The binder covers a surface of protein adenylyltransferase from Methanocorpusculaceae where helices bearing aromatic side chains lie beside a strand with backbone groups available for hydrogen bonding. Charged residues border this patch.

Target sequence: MSIRQTVLETLEHEYPYLQERFGLVQLRLFGSVSRGEDSEESDIDLLYIFKPEYETYQNLFALHEYLTELFGRKVDLVSEEWSGERFLSVVLQDAVTCSAGGMA

Starting minibinder, 86 residues: SREELKRLLEEDLEAGFDEIERIVREHLPDNPEVLEMVREHREALRRGERIPEYPEPALSPEEDEALEDVIYALNHAPNVYLRRLR

Predicted starting complex, target first:
Amino acid sequence: MSIRQTVLETLEHEYPYLQERFGLVQLRLFGSVSRGEDSEESDIDLLYIFKPEYETYQNLFALHEYLTELFGRKVDLVSEEWSGERFLSVVLQDAVTCSAGGMA
Amino acid sequence: SREELKRLLEEDLEAGFDEIERIVREHLPDNPEVLEMVREHREALRRGERIPEYPEPALSPEEDEALEDVIYALNHAPNVYLRRLR
């Protein structure tokens, strides 16, 4: 049974806090969970963009720890800003973008 | 391969970075800014410092493919690092 809906609802609820606390410009769900093809073994895959003053590994680690505890399973955080165009063209086809007040 | 790099990072982060640097020296020798970027990421990761920017060199198709594998590994290294610490 896919966790897609649960993850999307949790992200929608949490996004204003995540944005304020971690300086996110963008957060997108991608991968098997975004497609509803996840298993019990699947990681939650997220693309991120930080505000410039938040672009540190310390902040990334803090975000990673928060989301891992929030979802109770492994999270992979991938930088959207310096991912390759080929990679992005594939994953963005099914990505779901967080926004204030709802997922798009 | 990118999956082999990710697996190596999971087994031994330093060995994984050593292999990434070897790949860059072998396949991207004419673009020294790529190797420098890898080394900057390696140090910044260990220190929790500012995430380095990626240079945008002009690359051949073969070099671009090698760089894509390197970027994939670098993007996954922080996740692997945290999992190893548990």

All structures and binding effects described here are computed and await experimental confirmation. Each trial is compared with the reference, the best design up to that point.

## Trial 1: I51Y/L82T

Predicted binding with I51Y/L82T worsens sharply. In the reference, binder I51 lies in a loop against target E55, T56 and Y57, while binder L82 in helix 4 meets target F61 and H64. The variant cannot be placed reliably. A bulkier loop residue or a smaller, more polar helix residue could each spoil the fit.

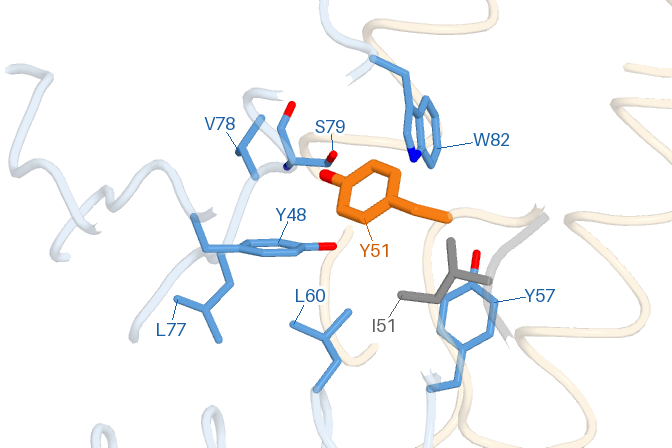
I51Y overlaid on the reference pose, with the old side chain gray, the new one orange and target residues, including Y57 and W82, blue. Only one of the repeated predictions is pictured each time, with dashes for its possible hydrogen bonds; the text counts only contacts that most of the models share.

## Trial 2: E68R/P78S

The E68R/P78S variant, built from the reference, is predicted to be much the weaker binder. Binder E68 originally forms a salt bridge with target R86, and binder P78 rests against target Y57 and L60. No dependable pose emerges, but charge repulsion and lost nonpolar contact along helix 4 are both plausible causes.

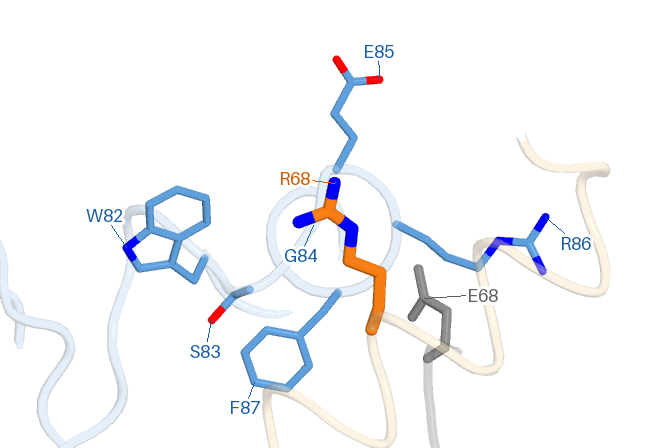
E68R beside target G84, E85, R86 and F87.

## Trial 3: E49L/R83Q

The model suggests that E49L/R83Q leaves affinity about where it was, and the pair is not retained. Binder L49 preserves the loop's backbone hydrogen bond to target Y57, which needs no particular side chain. Binder Q83 still touches target K74 but gives up arginine's salt bridges to target D43 and D76 and its bond to the V75 backbone. Binder N79 also loses its hydrogen bond to target H64, so these polar contacts appear dispensable here.

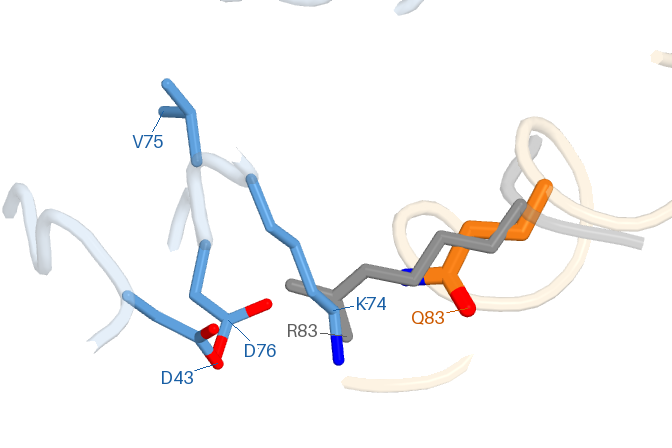
R83Q with target D43, K74, V75 and D76.

## Trial 4: R2P/A44L/L74Q

The computed outcome of R2P/A44L/L74Q is a large loss of binding. In the reference, binder R2 sits near the like-charged target R86, binder A44 touches target Y57, and binder L74 has no persistent target contact. The new arrangement is uncertain. Leucine may crowd Y57, or the other substitutions may disturb the binder's own helices.

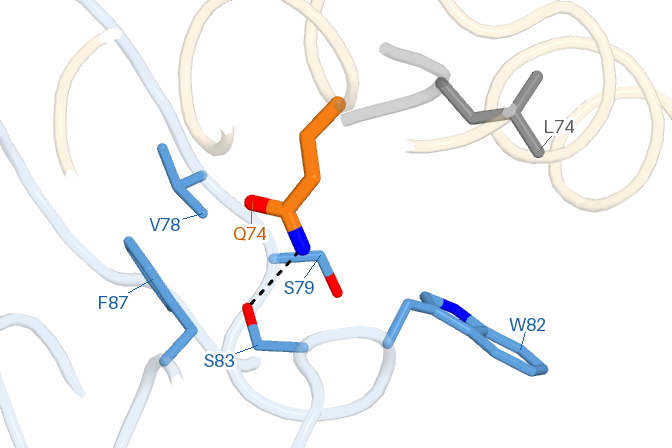
L74Q near target V78, W82 and F87.

## Trial 5: A44K/R50L

On this prediction, A44K/R50L would make binding far weaker, with no reliable pose. Lysine replaces the small helix 3 alanine against target Y57, and leucine cannot reproduce the hydrogen bond from binder R50 to the target P52 backbone. Limited room at binder position 44 would fit this trial and the previous one, although neither isolates it.

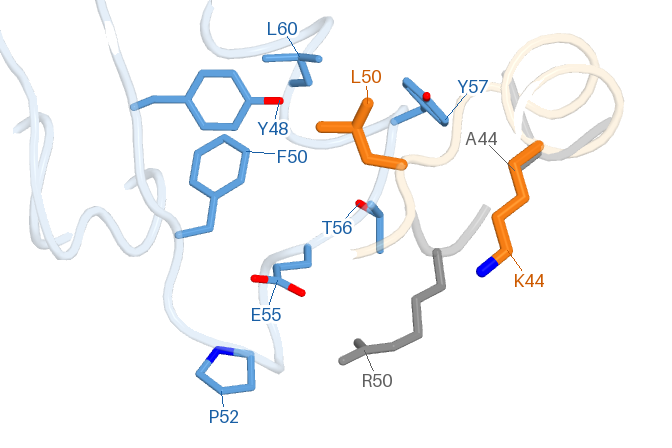
A44K/R50L superimposed on the reference pose near target P52 and Y57.

## Trial 6: E49M/P52A/L74F

Modelled binding with E49M/P52A/L74F falls steeply. Binder M49 and I51 lose the backbone bonds to target Y57 and E55, respectively, and binder A44 leaves Y57, although binder R50 gains contact with target W82. Binder F74 finds no steady partner. Binder P52 only grazes the target, but its rigid ring may help hold the loop in shape.

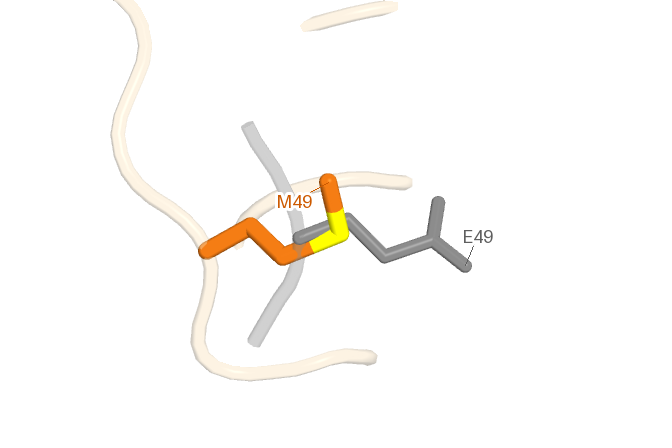
E49M, with the reference binder overlaid on the new pose and no target residue near enough to draw.

## Trial 7: G48E/R50Y

Made from the reference, the G48E/R50Y variant is expected to bind far more weakly. Binder G48 originally bonds backbone to backbone with target Q58, and binder R50 bonds to target P52. The variant's contacts are unresolved. Glycine permits turns that other residues resist, so replacing it may distort the loop, though tyrosine could also be responsible.

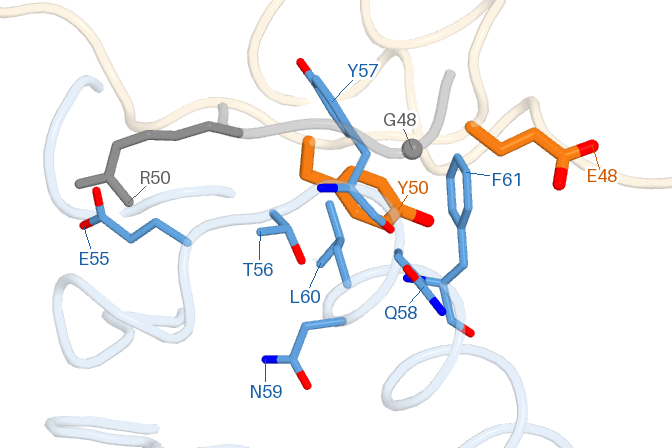
G48E/R50Y placed on the reference pose beside target T56, Y57 and Q58.

## Trial 8: H41W/E49M/H76N

The model suggests that H41W/E49M/H76N leaves affinity much lower than before. Binder W41 trades histidine's hydrogen bond to target Y57 for packing against Y57 and W82, and binder M37 also reaches W82. Binder M49 keeps its backbone bond, binder N76 remains marginal to target V78, and binder N79 loses its bond to target H64. The added packing may be a poor substitute for the polar contact with Y57.

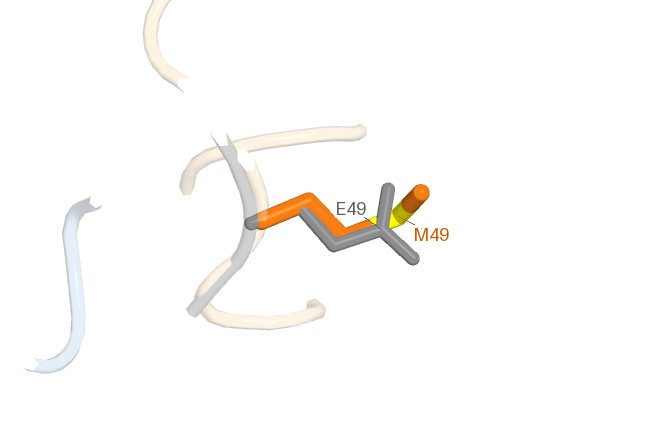
E49M, with no target residue close enough to show.

## Trial 9: I51R/L82S/R83L

The predicted result of I51R/L82S/R83L is a severe loss of binding. The substitutions put a charge where isoleucine met target Y57, shrink the side chain facing target F61, and remove the partner of target D43 and D76. No trustworthy pose remains. Since trial 3 tolerates losing those salt bridges, binder positions 51 and 82 are the likelier causes.

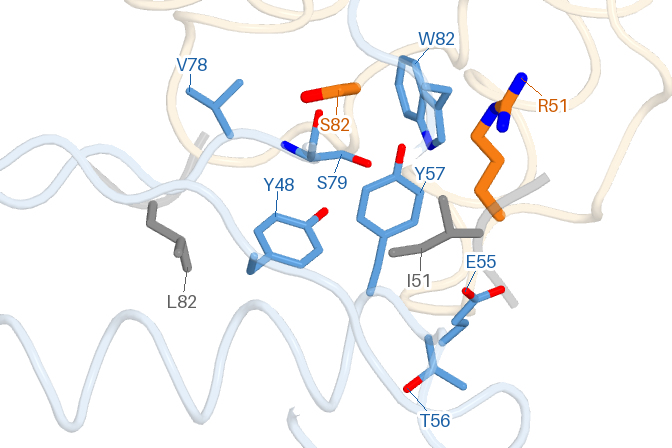
I51R/L82S on the reference pose, with target E55, Y57 and W82.

## Trial 10: I51D/E65S/H76L

By this estimate, I51D/E65S/H76L would weaken binding greatly. Binder E65 and H76 only brush target R86 and V78 in the reference, whereas binder I51 is well engaged. The variant has no settled placement, but aspartate would plausibly sacrifice nonpolar packing and bring a negative charge near target E55.

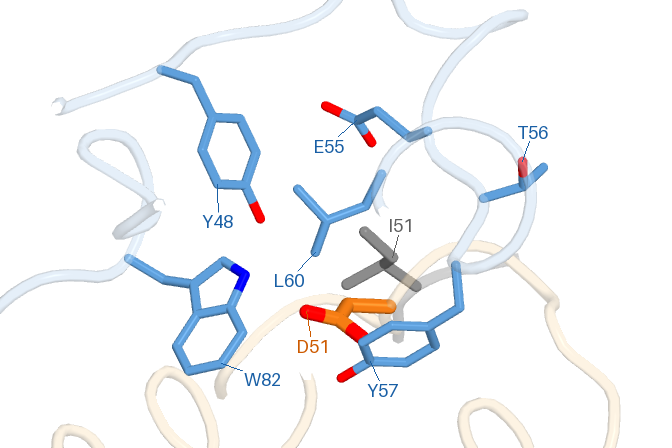
I51D overlaid on the reference pose near target E55, T56 and Y57.

## Trial 11: I51N/N79Y

Computed binding with I51N/N79Y deteriorates markedly, and the new contacts cannot be assigned. Binder N79 originally hydrogen bonds to target H64 and the L77 backbone, in a space that may not accept tyrosine. Binder position 51 again loses its aliphatic side chain, so either substitution could account for the result.

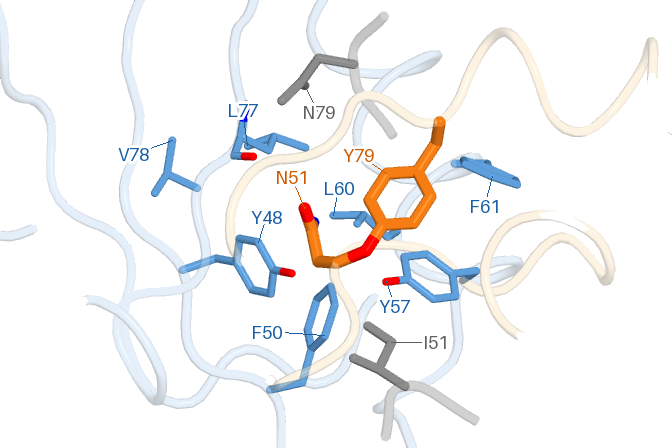
I51N/N79Y superimposed on the reference pose, with target Y57, F61 and L77.

## Trial 12: Y81L/R83Q

The Y81L/R83Q variant derives from the reference and is modelled as a far weaker binder, without a dependable pose. Binder Y81 originally lies against target F61. Because R83Q is tolerated in trial 3, suspicion falls on Y81L, whose branched side chain may fail to replace the contact between aromatic rings.

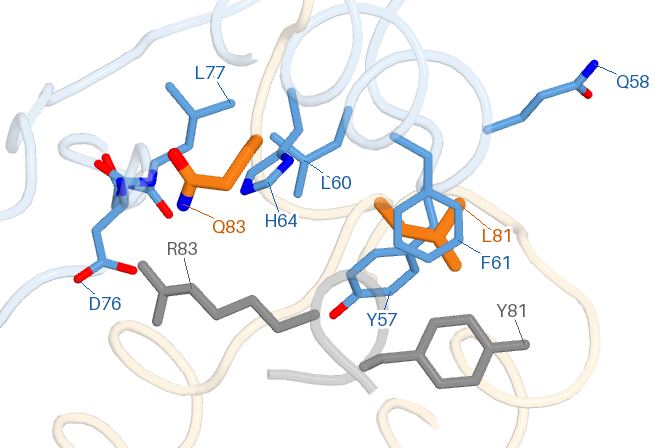
Y81L/R83Q placed on the reference pose near target F61, H64 and D76.

## Trial 13: P52Q/L82I

According to the model, P52Q/L82I leaves affinity far below that of the reference. There, binder P52 skims target Y57 and W82, and binder L82 contacts target F61 and H64. The variant's position is uncertain, so contacts offer no explanation. Isoleucine conserves nonpolar character, which makes a loosened loop a reasonable guess.

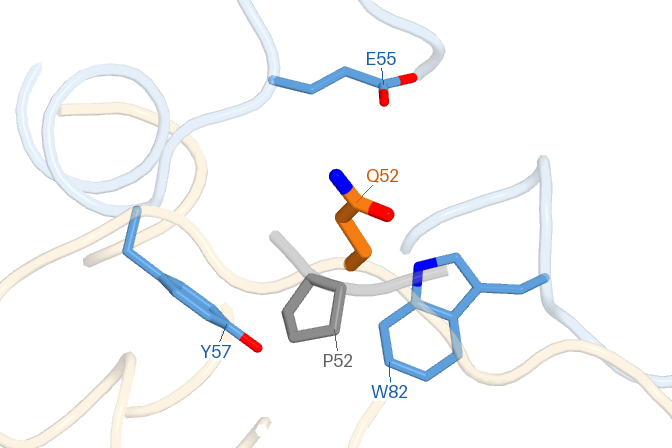
P52Q on the reference pose beside target E55, Y57 and W82.

## Trial 14: E49D/R83F

The expected outcome of E49D/R83F is a large loss of binding. Binder D49 maintains the backbone bond to target Y57. Binder F83 loses arginine's contacts and only grazes target W82, binder N79 releases its bond to target H64, and binder K6 now pairs with target D76. These changed partners suggest that the binder shifts on the surface.

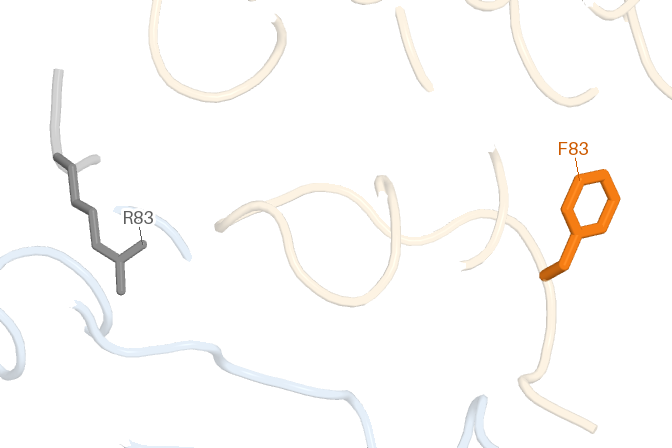
R83F, with the reference binder overlaid on the new pose and no target residue within drawing range.

## Trial 15: L45E/E49Q/E68T

On this prediction, L45E/E49Q/E68T would make binding much weaker. Binder L45 originally sits against target Y57 and F61, an aromatic setting where burying glutamate is probably costly. Threonine also cannot form the salt bridge from binder E68 to target R86. No reliable pose is available to distinguish these effects.

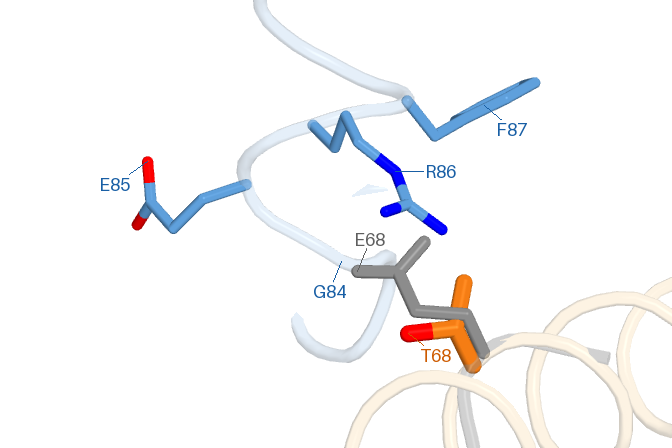
E68T superimposed on the reference pose near target G84, R86 and F87.

## Trial 16: L45I/E49N/I71R

Predicted binding with L45I/E49N/I71R improves, and this variant becomes the reference. Binder I45 keeps contact with target Y57 but not F61, and binder N49 retains the backbone bond to Y57. Where binder I71 hardly reached target W82, R71 hydrogen bonds to its backbone, and binder D64 gains a salt bridge with target R86. The added polar contacts may explain the gain, although no substitution is tested alone.

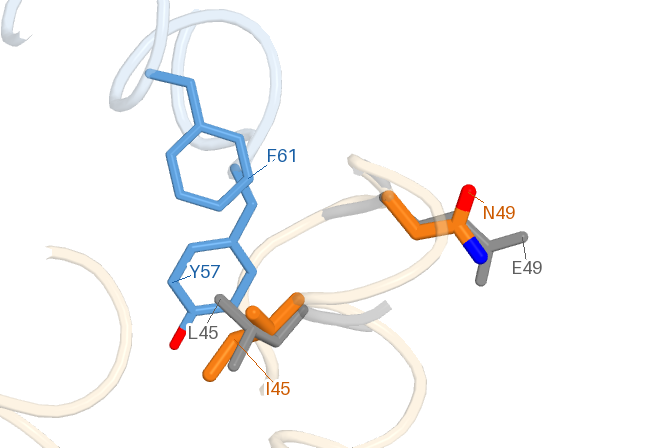
L45I/E49N with target Y57 and F61.

## Trial 17: L82V/R83Q

The L82V/R83Q variant, built from the new reference, is predicted to be the stronger binder and is retained. Binder V82 preserves contact with target F61 and H64, while binder Q83 gives up the salt bridges and backbone bond of arginine and lies against target H64 and K74. Binder H76 and N79 now hydrogen bond to target D76, and N79 gains packing against target L77 while losing its bond to H64. The smaller side chains may let helix 4 settle against the strand.

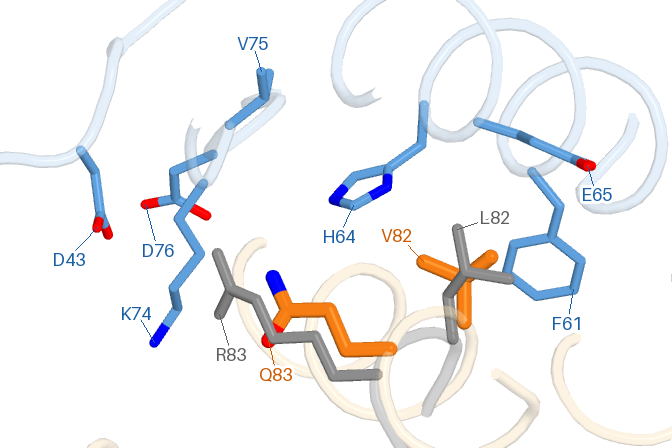
L82V/R83Q with target F61, H64, K74 and D76.

## Final design and target preferences

The best design carries L45I/E49N/I71R/L82V/R83Q. It is predicted to bind far better than the starting design, and its interface is modelled with confidence.

Final sequence: SREELKRLLEEDLEAGFDEIERIVREHLPDNPEVLEMVREHREAIRRGNRIPEYPEPALSPEEDEALEDVRYALNHAPNVYVQRLR

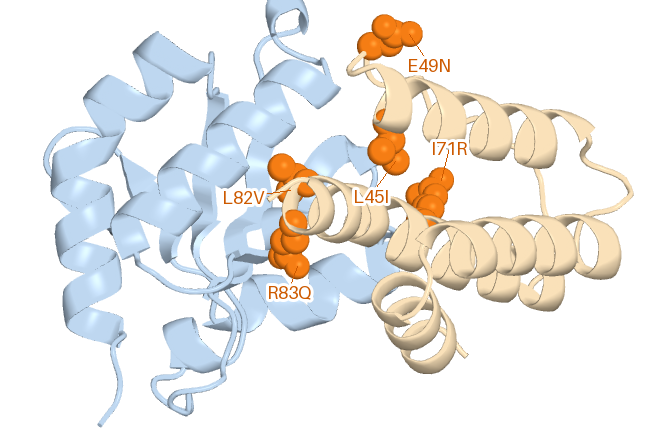
The final complex, with the target pale blue, the binder pale orange and side chains that differ from the start as orange spheres.

The predictions favor a binder that surrounds target Y57 and F61 with closely fitting side chains, although the combined substitutions make each preference an inference. On the binder, this means a hydrogen-bonding histidine at 41, small residues at 44 and 78 (alanine and proline), aliphatic residues at 45, 51 and 82, and an aromatic ring at 81. The binder loop pairs with the backbone of target E55, Y57 and Q58. Its G48 and P52 appear worth preserving, while position 49 accepts different side chains.

Along the target strand, the predictions favor compact polar groups: binder N75 against target S79 and S83, and binder H76 and N79 around target D76. Glutamine suffices at binder position 83. Arginine at 71 accompanies a gain, though its bond to target W82 does not persist in the final model, where binder E68 and Y72 engage target F87.

The substitutions to avoid, on these predictions, are charged, polar or aromatic replacements for binder I51, added bulk at 41, 44 or 79, a charge at 45, a polar residue at 82, and removal of the glutamate at 68.